# Minibinder edits against the RelE toxin

The target was the mRNA-degrading endonuclease RelE from Fibrobacter, the toxin of the RelBE toxin-antitoxin system.

Target sequence: MVTTRRQKAPIMNENIDNLSKFDYIIKRYTVRITHKALKNLDKMPKPEQEKFFRLKTALETRGPEQPSFMNYSKLGMNMYHCHLSRKWVACWKNESGTLTIEVYYVGSRESAPYARH

Starting binder sequence: MLKLLESLEKTIESIFISIKNEKVARKGADMYLEALIEPSGEAFVEAMKNLYEFLKESGEVSEEDLKKLKENIDEVEEALSNQ

Predicted structure:
Amino acid sequence: MVTTRRQKAPIMNENIDNLSKFDYIIKRYTVRITHKALKNLDKMPKPEQEKFFRLKTALETRGPEQPSFMNYSKLGMNMYHCHLSRKWVACWKNESGTLTIEVYYVGSRESAPYARH
Amino acid sequence: MLKLLESLEKTIESIFISIKNEKVARKGADMYLEALIEPSGEAFVEAMKNLYEFLKESGEVSEEDLKKLKENIDEVEEALSNQ
């Protein structure tokens, strides 16, 4: 088993060449999903659950910026969202300089934190 | 559905750790990561079937792991059809 390549310290031109196939599928980020988001997710239709799982994996492997997901946008400096479908959305945040992403909302678009007034 | 996707993910990770040929591993990993951003569950399943065929033809993956991967993909496809 070859696992040593992900041990390289980030940030040096010559050290970038030490990134390997494992960096494409290695979960560099820890994605934490809040309890409330998990409860909403469990109630969502299977297609949106499937889409959310793919988003979670993409967040873990590629980080918080996900422009390939539907209606992706930044909600603030460290806050992001995308649509899982017309009626369902996900919201997450990532403090700069950390490898932790928190999914703080998964659920209906109309109840999303950014849509409420 | 989430349990099925977790099983698929574990199978994928195990497969990529086992591949010795760097070109096969890199192309397979690219195919997997691109599947994640497909617009629909149906397109994701088709992308994963394409990945399965690529890995099968590569000769780099055991029959046991190939069988598990196919089963995982089929289970996800069935779950999406039974919503």

All structures were predicted, and each edit's effect on binding was computed rather than measured.

## The terminal helices and the loop after helix 2

Trial 1 combined Leu5 to Ile in binder helix 1 with Leu80 to Asn in helix 4. Both leucines lay against target Glu50, and Leu5 also met target Phe53. The pair caused a large predicted loss and was dropped. Ile5 kept only Phe53, while Asn80 merely grazed target Lys46 and Glu50. Reduced cover over Glu50 may have been responsible, but this trial could not separate the edits.

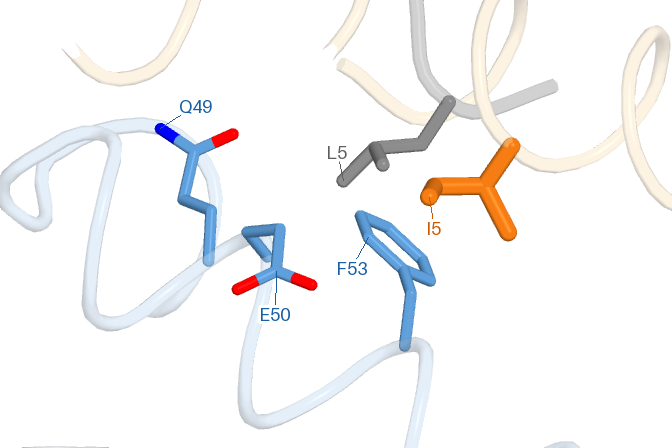
Leu5 to Ile near target Gln49, Glu50 and Phe53, with the old side chain gray, the new one orange and target residues blue. These views use one predicted model apiece and draw its polar contacts as dashes; the text goes by what most predictions agree on, which may be fewer bonds.

Trial 2 changed Ile37 to Val in the binder loop after helix 2, where the isoleucine rested on target Ser68 and Phe69. Predicted binding was essentially unchanged, and the parent sequence stayed. Valine reached the same residues, suggesting that isoleucine's extra carbon was dispensable.

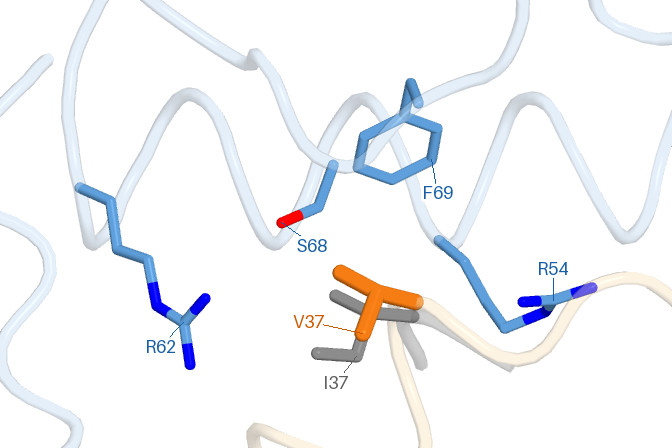
Ile37 to Val beside target Arg54, Arg62, Ser68 and Phe69.

## Helix 2 and the end of helix 1

Trial 3 paired Ile17 to Lys in binder helix 1 with Leu33 to Tyr in helix 2. Ile17 had touched target Phe22, and Leu33 target Tyr24 and Arg62. This design outperformed the parent sequence in silico and replaced it. Tyr33 lay against target Ala58, Arg62 and Gln66 and hydrogen-bonded to Gln66, whereas Lys17 only brushed target Leu19 and Asp23. The binder repositioned, and its Asp30 formed a salt bridge with target Arg62. Tyrosine's broad ring and polar tip plausibly suited this partly polar patch, though the gain belonged to the pair.

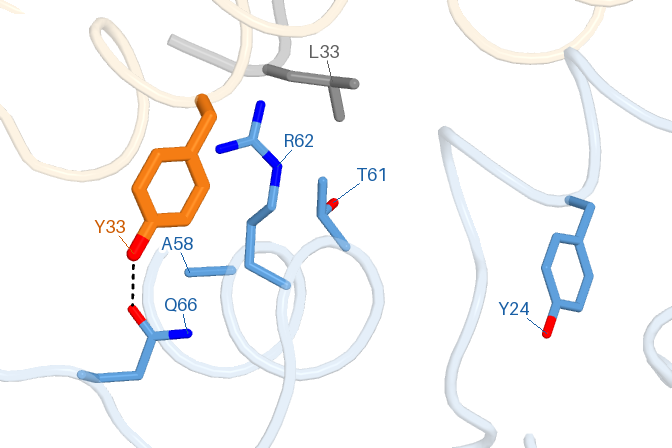
Leu33 to Tyr among target Tyr24, Ala58, Thr61, Arg62 and Gln66.

In trial 4, the edit was Glu22 to Gln, near the start of binder helix 2, where the glutamate leaned on target Phe22. The modelled interaction got weaker, so Glu22 stayed. Glutamine found no lasting partner, and binder Leu36 lost touch with target Ala58. Removing the charge may have altered how the helix sat against this lysine- and arginine-rich target.

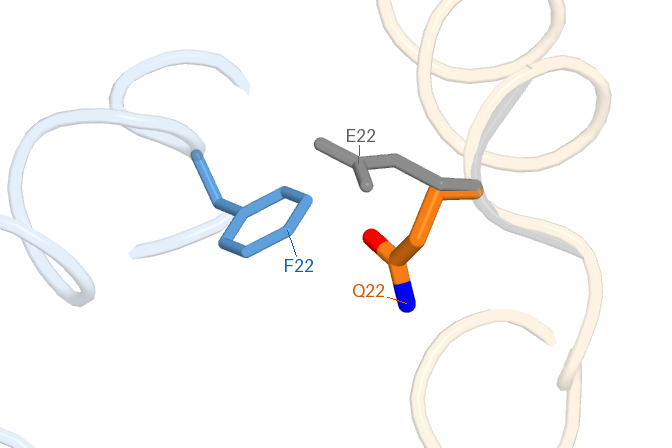
Glu22 to Gln near target Phe22, with the old binder laid onto the new pose.

## Helix 1 and the loop facing target Phe69

Trial 5 made the edit Leu2 to Phe at the start of binder helix 1, which contacted target Gln49 and Phe53. The result was level by the score and was not kept. The ring held both contacts and added target Leu41, but binder Asp30 lost its salt bridge to target Arg62. Gains and losses may have cancelled.

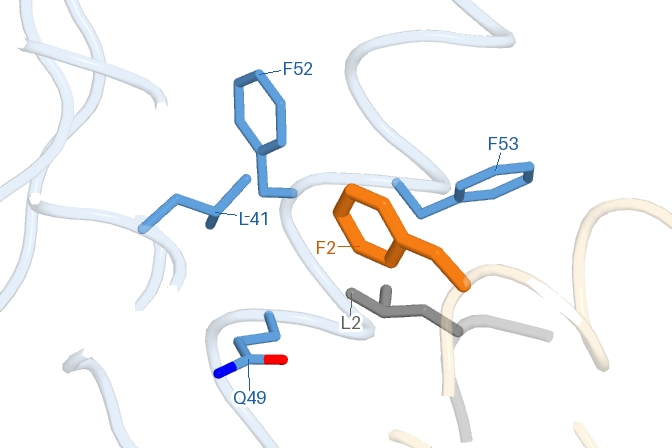
Leu2 to Phe beside target Leu41, Gln49, Phe52 and Phe53.

Trial 6 tested Leu5 to Ile alone, at the binder position spanning target Glu50 and Phe53. It underperformed by a wide margin in silico and was discarded. Ile5 again missed Glu50, the binder moved, and its Glu6 left target Phe53. Isoleucine branches closer to the backbone than leucine, so shape probably mattered more than hydrophobicity. This edit could also have accounted for the loss in trial 1.

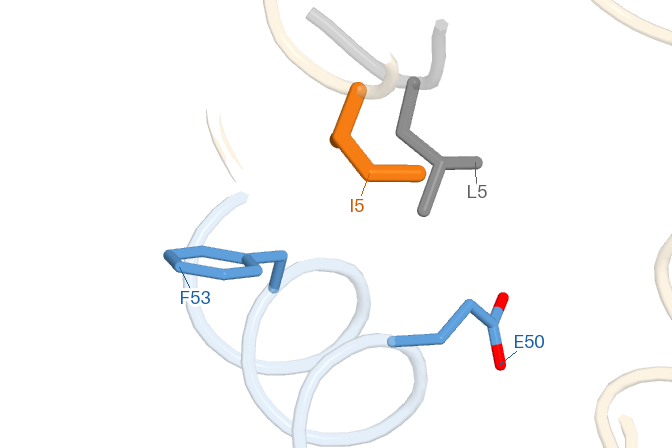
Leu5 to Ile against target Glu50 and Phe53.

Trial 7 returned to the binder loop on target Ser68 and Phe69 with Ile37 to Met. This was predicted to diminish binding sharply, and Ile37 remained. Methionine touched the same residues, but the binder was displaced, breaking the links from its Asp30 to target Arg62 and its Tyr33 to target Gln66. The longer, more flexible side chain probably fitted poorly here.

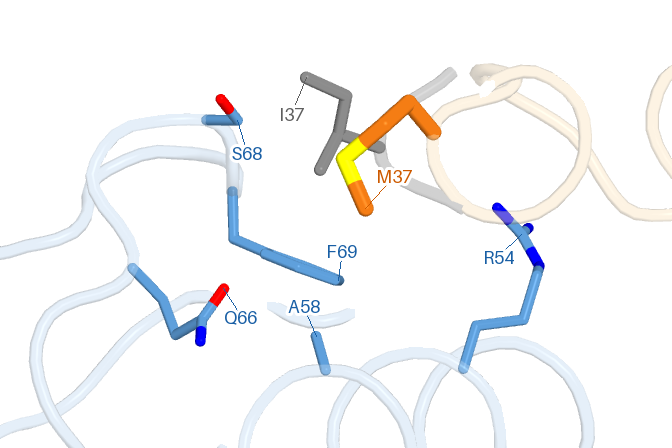
Ile37 to Met near target Arg54, Ala58, Gln66, Ser68 and Phe69.

Trial 8 shortened Glu13 to Asp in binder helix 1, where the glutamate made a salt bridge with target Lys27. The variant was superior by the score and became the parent sequence. Asp13 kept the charge but made only glancing contact with target Ile26 and Lys27. The contacts did not explain the gain, although that salt bridge was evidently not essential in the model.

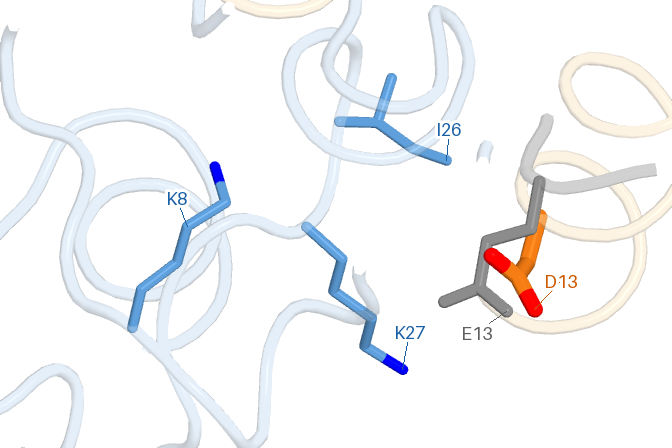
Glu13 to Asp near target Lys8, Ile26 and Lys27.

## The edges and center of the binding face

Trial 9 joined Glu22 to Leu in binder helix 2 with Glu38 to Tyr in the following loop. Glu22 by then had no consistent target partner, while Glu38 made a backbone hydrogen bond with target Arg54. A large predicted loss followed, and neither edit was kept. Leu22 reached target Glu14 and Lys21, and Tyr38 preserved the backbone bond. Losing negative charge may have hurt, as in trial 4, but neither edit was isolated.

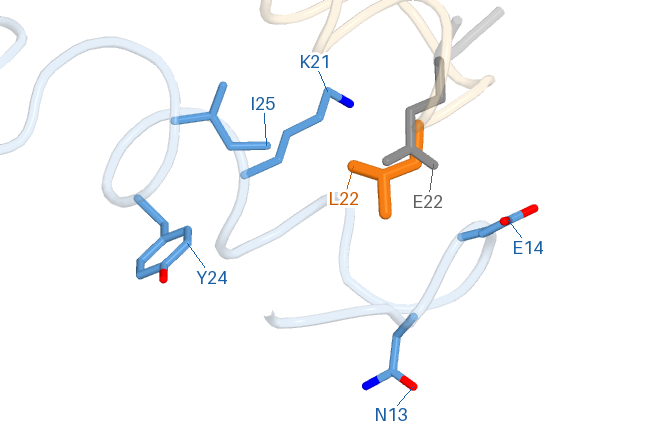
Glu22 to Leu among target Asn13, Glu14, Lys21, Tyr24 and Ile25.

Trial 10 tried Leu2 to Met at the binder's contact with target Gln49 and Phe53. It proved inferior by the score, so leucine stayed. Methionine had the same partners, leaving no clear explanation, though it is more flexible than either leucine or the tolerated phenylalanine.

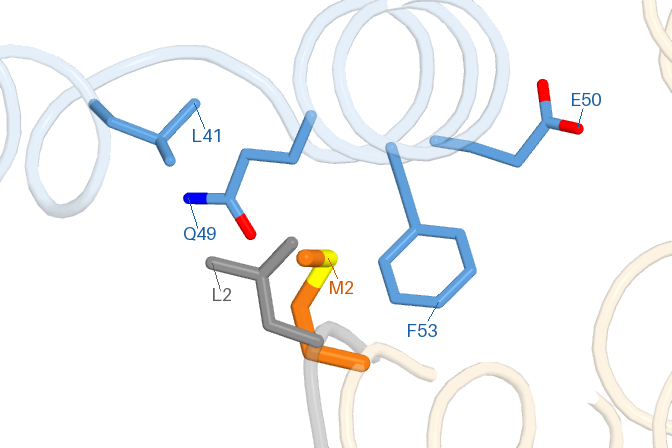
Leu2 to Met beside target Leu41, Gln49, Glu50 and Phe53.

In trial 11, Phe16 to Met replaced a ring in binder helix 1 that lay on target Ile26. The edit was predicted to diminish binding and was set aside. Met16 met target Ile25 instead. A slender, flexible chain may have covered this nonpolar patch less well.

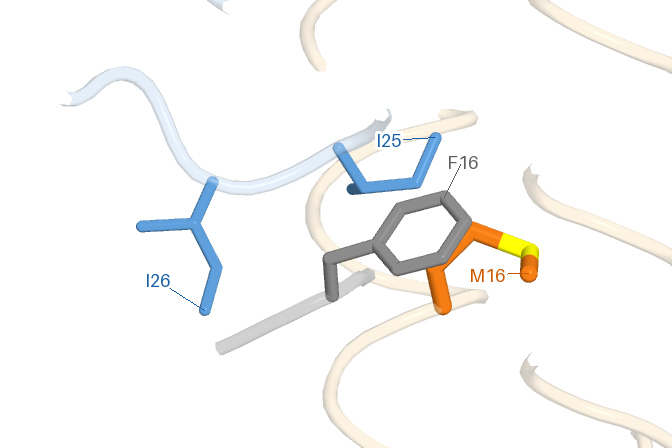
Phe16 to Met beside target Ile25 and Ile26.

Trial 12 changed Tyr33 to Val in binder helix 2, where the tyrosine contacted target Ala58 and Arg62 and hydrogen-bonded to target Gln66. The modelled interaction got much weaker, and tyrosine was retained. Valine scarcely reached target Tyr24 and Arg62, and binder Asp30 lost its salt bridge. It was probably too short for the site, besides lacking a hydroxyl and being less suited to a helix. This isolated the importance of position 33.

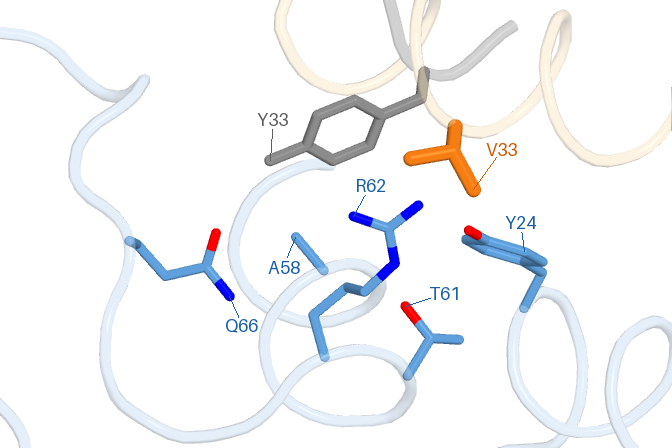
Tyr33 to Val among target Tyr24, Ala58, Thr61, Arg62 and Gln66.

## Around target Phe53, Arg54 and Tyr24

Trial 13 combined Leu5 to Phe in binder helix 1 with Ala35 to Lys in helix 2. Leu5 sat on target Glu50 and Phe53, and Ala35 just skimmed target Arg54. The design was far inferior by the score and was dropped. Phe5 added a contact with Arg54, Lys35 stayed marginal, and the binder settled differently, without its salt bridge to target Arg62. Either the ring's bulk or a positive charge near Arg54 could have been responsible.

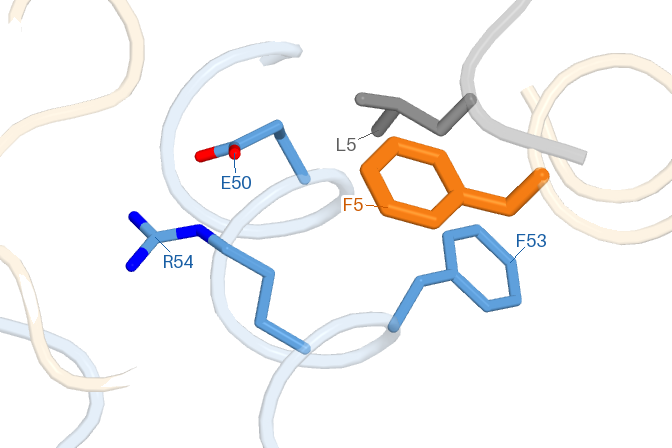
Leu5 to Phe against target Glu50, Phe53 and Arg54.

Trial 14 made the edits Glu9 to His and Phe16 to Leu, both in binder helix 1. Glu9 formed salt bridges with target Lys27 and Lys56 and touched target Phe53, but lay near the like-charged target Glu60. Phe16 rested on target Ile26. Predicted binding held steady, and the parent sequence was kept. His9 contacted target Thr57, and Leu16 target Ile25. Relief of the repulsion may have offset the lost salt bridges, though the pairing obscured each edit's effect.

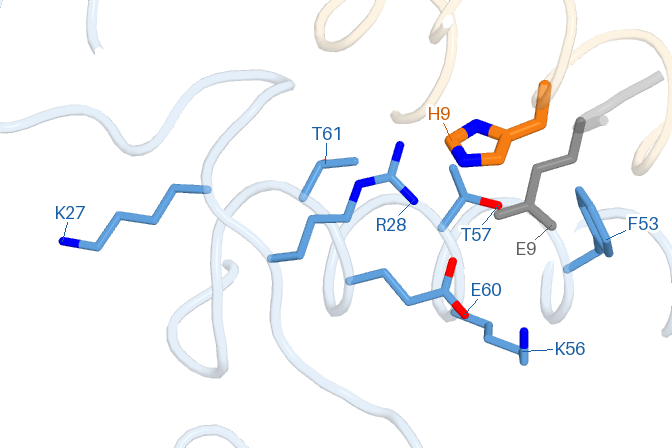
Glu9 to His among target Lys27, Arg28, Phe53, Lys56, Thr57, Glu60 and Thr61.

Trial 15 swapped Arg26 to Lys in binder helix 2. The arginine had hydrogen-bonded to target Tyr24 in the starting design but had no persistent contact in the parent sequence. The variant underperformed in silico and was not carried forward. Lysine also found no regular partner, so the contacts left this loss unexplained.

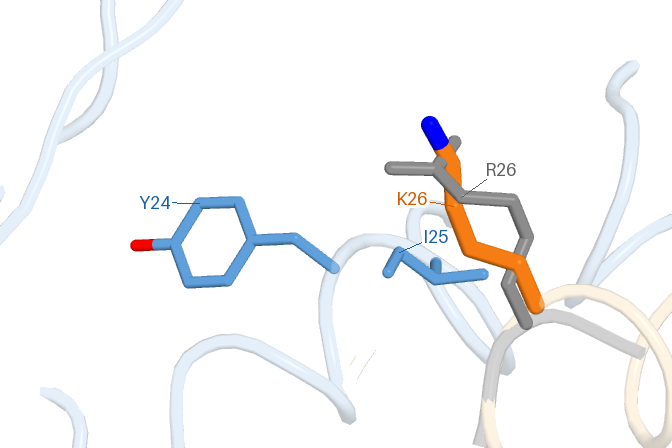
Arg26 to Lys near target Tyr24 and Ile25.

Trial 16 introduced Ile37 to Pro in the binder loop resting on target Ser68 and Phe69. The edit was predicted to boost binding and entered the parent sequence. Proline kept both contacts, although some in binder helix 1 were lost. Its ring restricts the backbone and may have held the loop in a suitable shape. That would fit the tolerance of compact valine and the large predicted loss with flexible methionine.

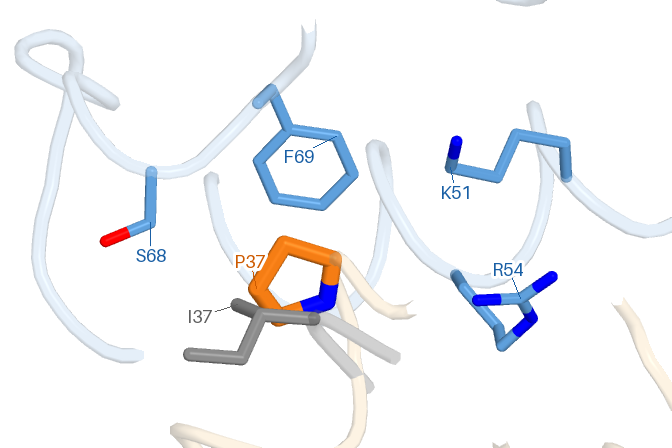
Ile37 to Pro near target Lys51, Arg54, Ser68 and Phe69.

Trial 17 paired Leu5 to Tyr in binder helix 1 with Glu38 to Gln in the loop. Leu5 covered target Glu50 and Phe53, and Glu38 made its backbone hydrogen bond with target Arg54. The outcome was a predicted loss, and both edits were dropped. Tyr5 hydrogen-bonded to Glu50 and reached Arg54 but left Phe53, while Gln38 kept the backbone bond. The lost nonpolar contact or the lost charge may have outweighed the new hydrogen bond.

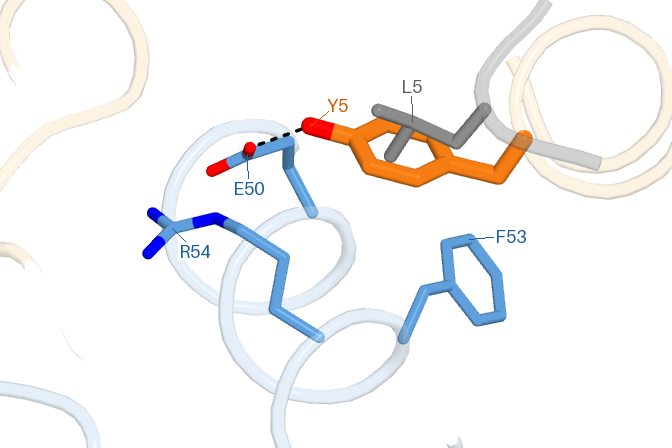
Leu5 to Tyr beside target Glu50, Phe53 and Arg54.

## The complete interface

The best design came from trial 16 and carried Glu13 to Asp, Ile17 to Lys, Leu33 to Tyr and Ile37 to Pro. It far outperformed the starting binder in silico, with a confidently predicted interface.

Final binder sequence: MLKLLESLEKTIDSIFKSIKNEKVARKGADMYYEALPEPSGEAFVEAMKNLYEFLKESGEVSEEDLKKLKENIDEVEEALSNQ

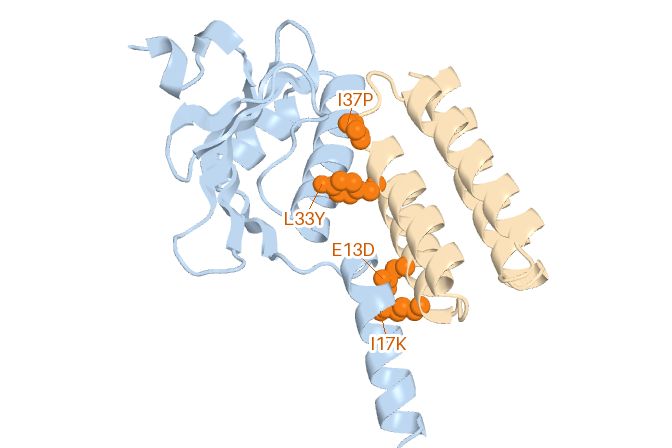
The final complex, with the target pale blue, the binder pale orange and side chains that differ from the start as orange spheres.

The predictions favored a binder that covered the target helix bearing Glu50, Phe53 and Arg54. Leucine at binder position 5 spanned Glu50 and Phe53, and every design replacing it was predicted to bind more weakly, although only isoleucine was tested alone. Binder position 2 accepted leucine or phenylalanine. Binder Leu36 and Glu38 held target Arg54 through backbone hydrogen bonds, with binder Phe44 alongside.

Toward target Arg62 and Gln66, the predictions favored tyrosine at binder position 33, with Asp30 supplying a salt bridge. A compact residue, best of all proline, suited binder position 37 against target Ser68 and Phe69. Near the target stretch from Phe22 to Lys27, they favored keeping binder Phe16, Glu22 and Arg26 and using aspartate at position 13.

The substitutions to avoid, by these predictions, were isoleucine at binder position 5, valine at 33 and methionine at 2, 16 or 37. Designs that removed the negative charge at position 22 or 38 also fared worse, though the edits at 38 were never isolated.